Scientist: What is the target, and where does the binder sit?

Colleague: It is an archaeal N-acetyltransferase domain-containing protein. A 64-residue helical minibinder lies across several of its strands, a helix and the surrounding loops, on a hydrophobic patch with charged edges. All structures and binding effects here are computed, not measured.

Scientist: The target sequence is MFTWCTAQSPAAWSEAWAEAACELFLSQTGESYTPRSLASLPVPTWNGNLMLLEHGPEEAVSTVGPQRLRGLLWTTPFKDVELRVVAFAVHGQLQGQGLGSKGWEMAIRAGKDEGLSGVRLEVRANNTGAIRFYERRGLKAEGHLHDYYTDGVGLLMRGPMPDDPPWEG

The starting binder is MDEIEEFVEKLRNGDEEEVVKEFLKKSGYTPEEIVKKAKKQFGELQAKFIYYAIEKVFPDFKPF

Each design is compared with the best so far, the template. What does p.Lys48Arg/p.Pro59Glu do?

Colleague: Predicted binding is about the same, so the template stays. In the binder's fourth helix, Lys48 hydrogen-bonds to the backbone of target Val86. Arginine trades that for a salt bridge with target Glu31 but nears the positive Arg124, so gains and costs may cancel. Binder loop residue 59 only grazes target Lys79 either way.

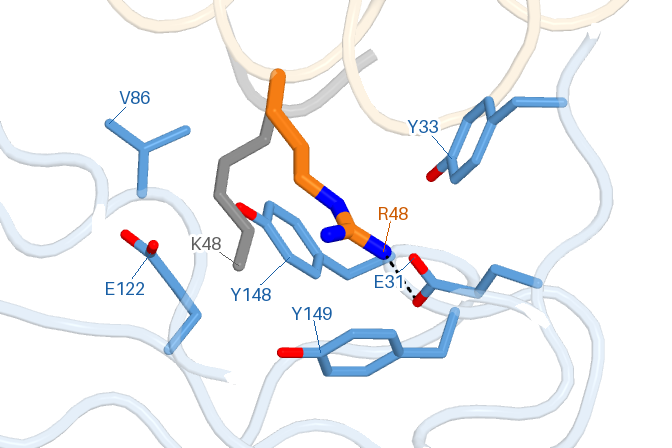
The swap p.Lys48Arg, old side chain gray and new orange, with target residues including Glu31, Val86 and Tyr148 in blue. Only one of the repeated predictions is pictured each time, with dashes for its possible hydrogen bonds; a bond that most other predictions lack is treated as absent in the text.

Scientist: And p.Gly43Arg/p.Leu45Phe/p.Lys56Glu?

Colleague: Computed binding goes down. In the template, loop residue Gly43 skims target Tyr33, while on the fourth helix Leu45 nestles among target Phe25, Tyr33, Leu41 and Val86, and Lys56 meets target Phe78 and Lys79. Phenylalanine might crowd that pocket, but this design cannot be placed reliably and no swap is isolated.

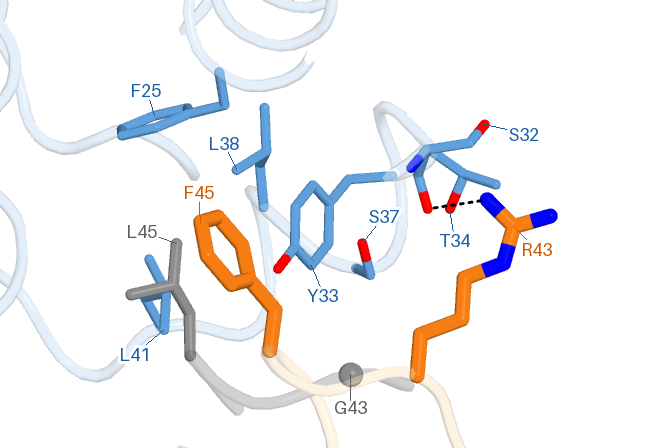
The swaps p.Gly43Arg/p.Leu45Phe near target Phe25, Tyr33 and Leu41.

Scientist: What about p.Pro63Leu, in the binder's tail?

Colleague: It is predicted to be neutral and is not kept. Leucine reaches target Tyr148 where proline had no lasting contact, but that touch seems to add little.

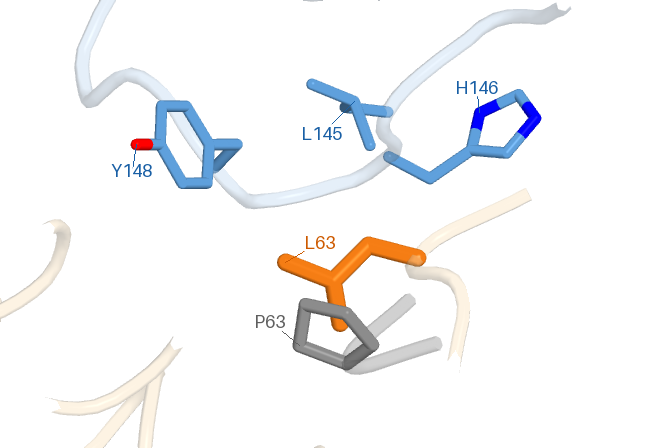
The swap p.Pro63Leu beside target Leu145, His146 and Tyr148.

Scientist: How does p.Phe49Gln fare?

Colleague: It gives a poorer predicted binder. Phe49, on the fourth helix, rests against target Leu41, Pro42, Val43 and Val86. The new pose is uncertain, but a polar amide probably suits this greasy surface less than an aromatic ring does.

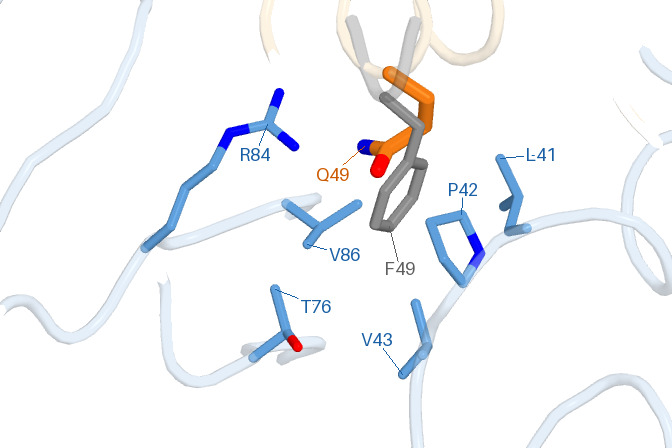
The swap p.Phe49Gln with target Leu41, Pro42, Val43 and Val86.

Scientist: And p.Leu45Thr?

Colleague: Predicted binding is much weaker, and no trustworthy pose emerges. Threonine is shorter and partly polar, so it presumably cannot fill the pocket around target Phe25 and Tyr33 as leucine does.

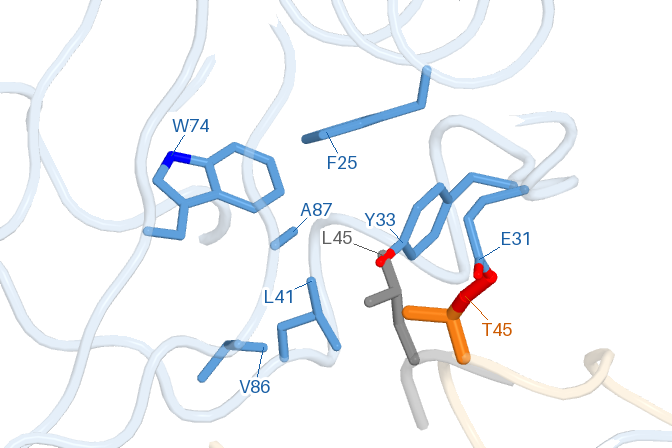
The swap p.Leu45Thr among target Phe25, Tyr33, Leu41 and Val86.

Scientist: What happens with p.Tyr52Ile, further along that helix?

Colleague: Computed binding goes up sharply, and this becomes the template. Tyrosine lay against target Arg84 and hydrogen-bonded to Glu122. Isoleucine keeps target Arg84 and leaves Glu122 for Thr76 and Phe78. A compact hydrophobic fit on these strands appears to outweigh the lost hydrogen bond, although contacts elsewhere also shift.

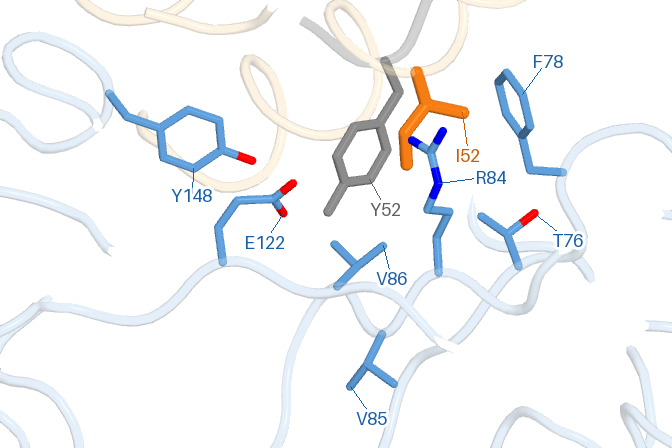
The swap p.Tyr52Ile with target Thr76, Phe78, Arg84 and Glu122.

Scientist: What about p.Glu16Gln/p.Lys39Arg/p.Glu55Gln?

Colleague: Predicted binding hardly moves, so the template stands. Gln16, in the second helix, only brushes target Pro42. Arg39, in the third, keeps lysine's hydrogen bond to the backbone of target Tyr148 but loses the one to Asp147. Gln55, in the fourth, replaces salt bridges to target Arg84 and Arg120 with a hydrogen bond to Arg84.

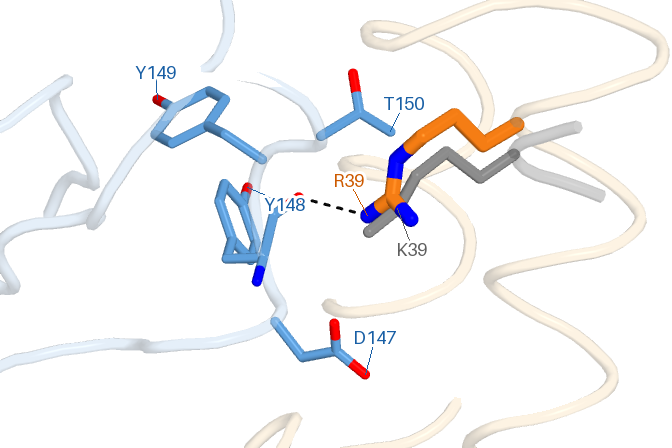
The swap p.Lys39Arg beside target Asp147, Tyr148 and Thr150.

Scientist: And p.Val35Arg, in the third helix?

Colleague: It is predicted to diminish binding greatly. Valine had no stable contact, whereas arginine leans on target Asp147. Meanwhile binder Lys39 loses its hold on target Tyr148 and Thr150, and binder Pro63 leaves target Leu145. In this template, the long side chain may disturb its neighbours' grip on the loop.

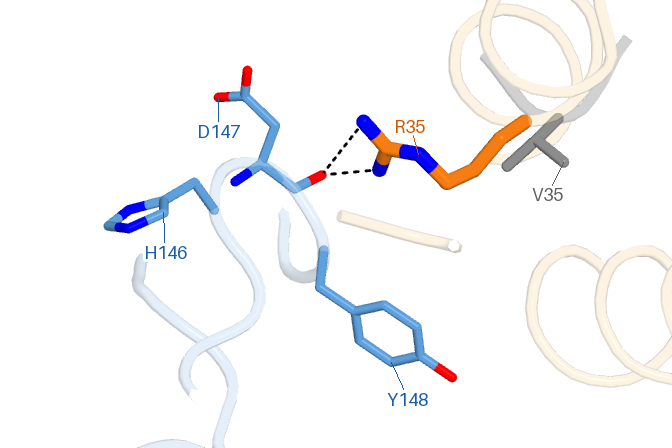
The swap p.Val35Arg near target His146, Asp147 and Tyr148.

Scientist: How does p.Lys39Arg/p.Gln46Met/p.Glu55Gln do?

Colleague: It is a better predicted binder, and all three swaps enter the template. On the fourth helix, Gln46 hydrogen-bonded to target Ser40 and touched Leu41; methionine lies along target Ser40, Leu41 and Pro42. Binder Arg12 and Phe42 also gain contacts there. Arg39 and Gln55 behave as in the earlier neutral design, which points to methionine's nonpolar packing, though that design also changed binder position 16.

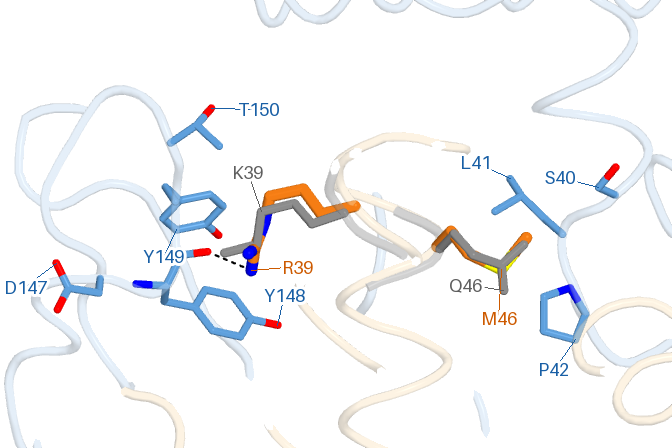
The swaps p.Lys39Arg/p.Gln46Met with target Ser40, Leu41, Pro42 and Tyr148.

Scientist: What comes of p.Arg39Lys/p.Ile52Tyr/p.Gln55Glu?

Colleague: Predicted binding is weaker. Binder Lys39 regains the backbone of target Asp147, binder Tyr52 its hydrogen bond to target Glu122, and binder Glu55 its salt bridges, yet these polar links bring no net benefit. Losing isoleucine is a plausible cause, given its earlier effect alone.

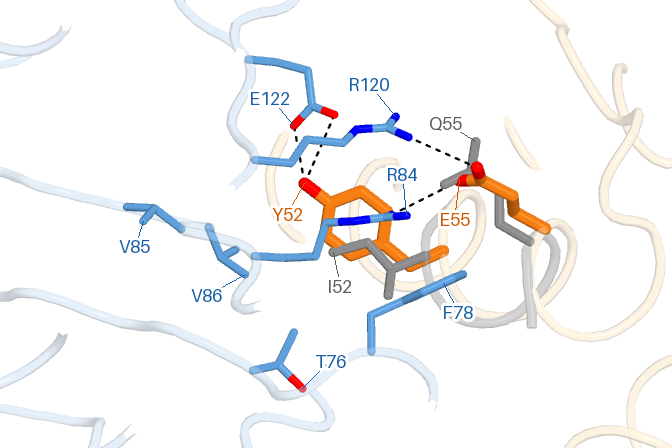
The swaps p.Ile52Tyr/p.Gln55Glu near target Phe78, Arg84, Arg120 and Glu122.

Scientist: And p.Ile52Leu?

Colleague: That is predicted to be strongly deleterious. Leucine keeps target Phe78 and Arg84 but misses Thr76, and binder Gln55 loses its hydrogen bond to target Arg84. Leucine and isoleucine are the same size, so the branching probably matters.

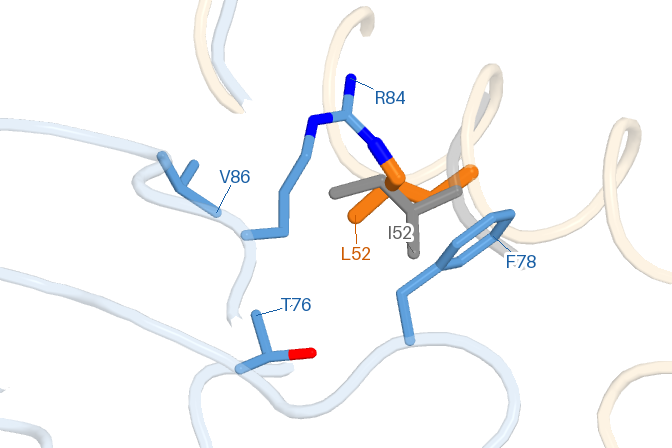
The swap p.Ile52Leu with target Thr76, Phe78 and Arg84.

Scientist: What about p.Leu11Asn/p.Ile52Val?

Colleague: Computed binding goes down steeply. Residue 11, in the binder's first helix, scarcely meets target Pro42 in either form. Valine, like leucine at 52, misses target Thr76, and binder Gln55 again loses its bond. Valine may be too short, though asparagine could also unsettle the binder's fold.

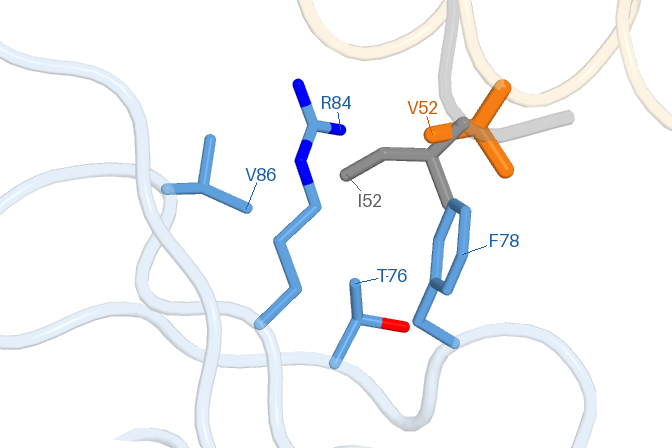
The swap p.Ile52Val with target Thr76, Phe78 and Arg84.

Scientist: How does p.Arg12Lys/p.Tyr51Lys fare?

Colleague: The pair is predicted to be neutral and is not adopted. Lys12, on the first helix, still lies against target Ser40, Leu41 and Pro42, with its hydrogen bond moving from the backbone of Ser40 to that of Ala39. Lys51, on the fourth, stays against target Tyr148 and bonds to its backbone instead of to target Arg120. Both seem adequate stand-ins.

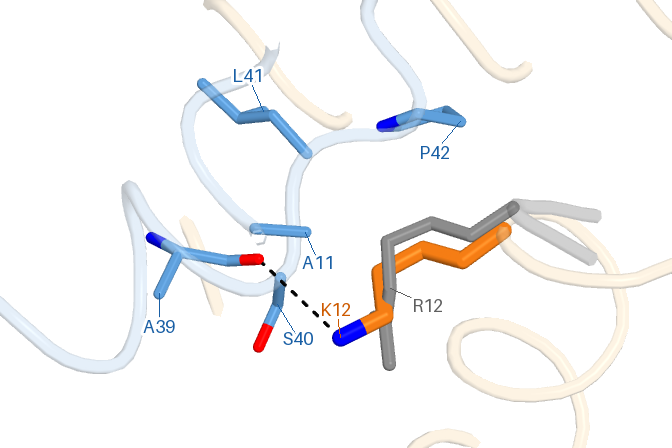
The swap p.Arg12Lys beside target Ala39, Ser40, Leu41 and Pro42.

Scientist: And p.Gln55Ile?

Colleague: It makes a far poorer predicted binder. Isoleucine still touches target Phe78 but cannot hydrogen-bond to Arg84, and binder Arg12 loses some packing too. Glutamate and glutamine both offer that target arginine an oxygen, which suggests it needs a polar partner here.

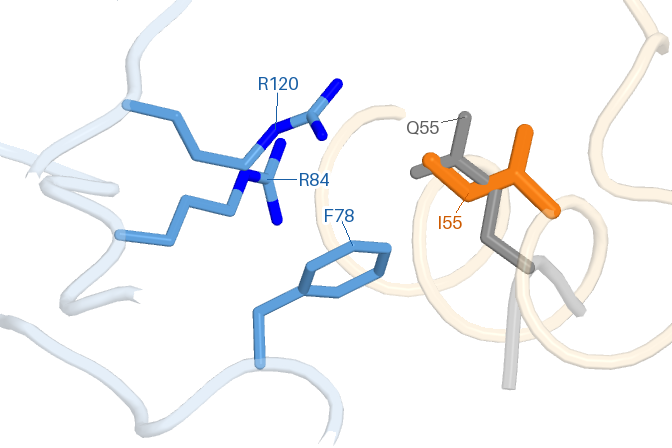
The swap p.Gln55Ile near target Phe78, Arg84 and Arg120.

Scientist: What does p.Arg12Val do?

Colleague: It is predicted to diminish binding. Valine retains only target Pro42, losing Leu41 and Ser40, including the bond to the latter's backbone. Arginine and lysine both have reach and a hydrogen-bonding tip, which is probably what valine lacks.

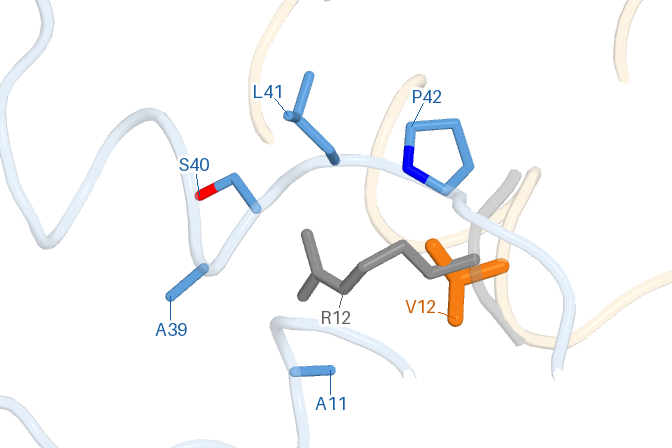
The swap p.Arg12Val beside target Ser40, Leu41 and Pro42.

Scientist: What about p.Val35Arg/p.Phe64Gln?

Colleague: Together they are predicted to boost binding, and both join the template. Binder Arg35 now hydrogen-bonds to the backbone of target Asp147 and Tyr148, while binder Lys36 and Arg39 gain salt bridges to that aspartate. At the binder's tip, Phe64 lay against target Asp147, but glutamine hardly reaches it. This may free room for Arg35, which was deleterious alone. However, the template has also changed since then, so neither swap can take sole credit.

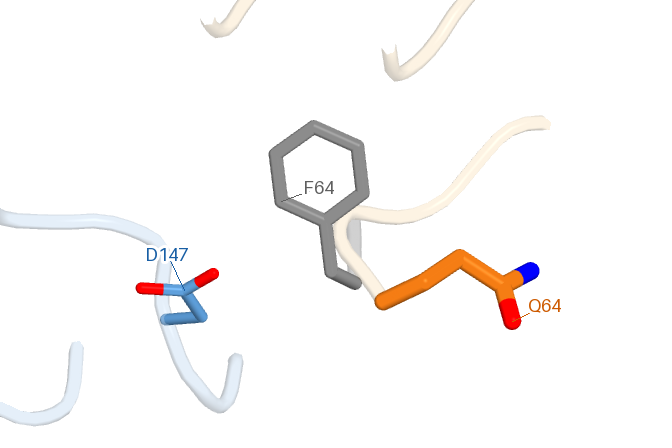
The swap p.Phe64Gln near target Asp147.

Scientist: And p.Phe42Tyr/p.Tyr51Phe/p.Lys62Ile?

Colleague: Computed binding is essentially unchanged, so the template stays. Either ring at 42, in the binder's third helix, sits against target Ser37 and Ser40. Binder Phe51 keeps target Tyr148 but loses Glu122 and the hydrogen bond to Arg120, suggesting those are dispensable. Binder loop residue 62 makes no persistent contact in either form.

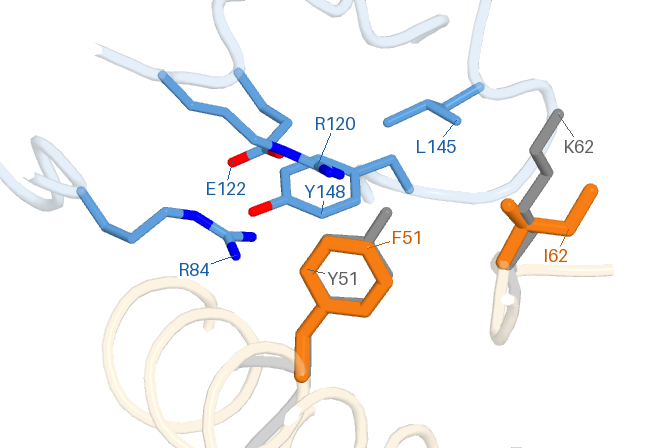
The swaps p.Tyr51Phe/p.Lys62Ile with target Arg120, Glu122 and Tyr148.

Scientist: Which design is best overall?

Colleague: The one carrying p.Val35Arg/p.Lys39Arg/p.Gln46Met/p.Tyr52Ile/p.Glu55Gln/p.Phe64Gln. Its predicted binding is far stronger than the starting binder's, and its interface is modelled with confidence. Its sequence is MDEIEEFVEKLRNGDEEEVVKEFLKKSGYTPEEIRKKARKQFGELMAKFIYIAIQKVFPDFKPQ

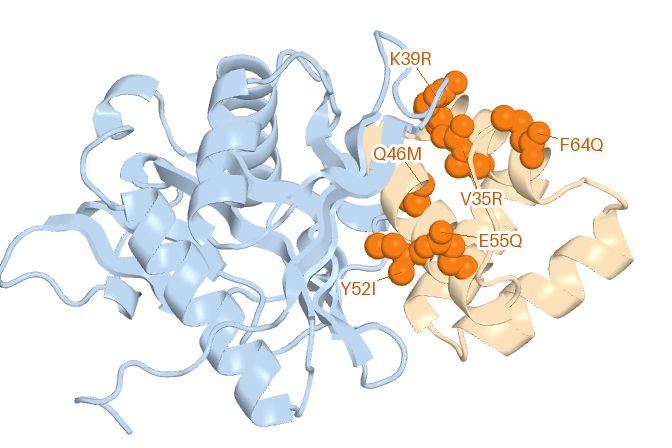
The final complex, target pale blue and binder pale orange, with side chains that differ from the start as orange spheres.

Scientist: So what does this target want from a binder?

Colleague: The predictions favor a closely fitted hydrophobic face on the binder's fourth helix: Leu45 in the pocket by target Phe25 and Tyr33, Met46 and Phe49 over target Leu41 and Pro42, and Ile52 against target Thr76 and Phe78. Around it, they favor a long hydrogen-bond donor at binder position 12 and a polar partner for target Arg84 at binder position 55. Binder Arg35, Lys36 and Arg39 suit the target's Asp147 loop, at least with glutamine at the binder's tip. Binder positions 42, 48, 51 and 63 appear more tolerant.

They disfavor polar replacements at binder positions 45 and 49, tyrosine, leucine and probably valine at 52, isoleucine at 55, and valine at 12. They also caution against adding a contact that costs neighbouring residues theirs.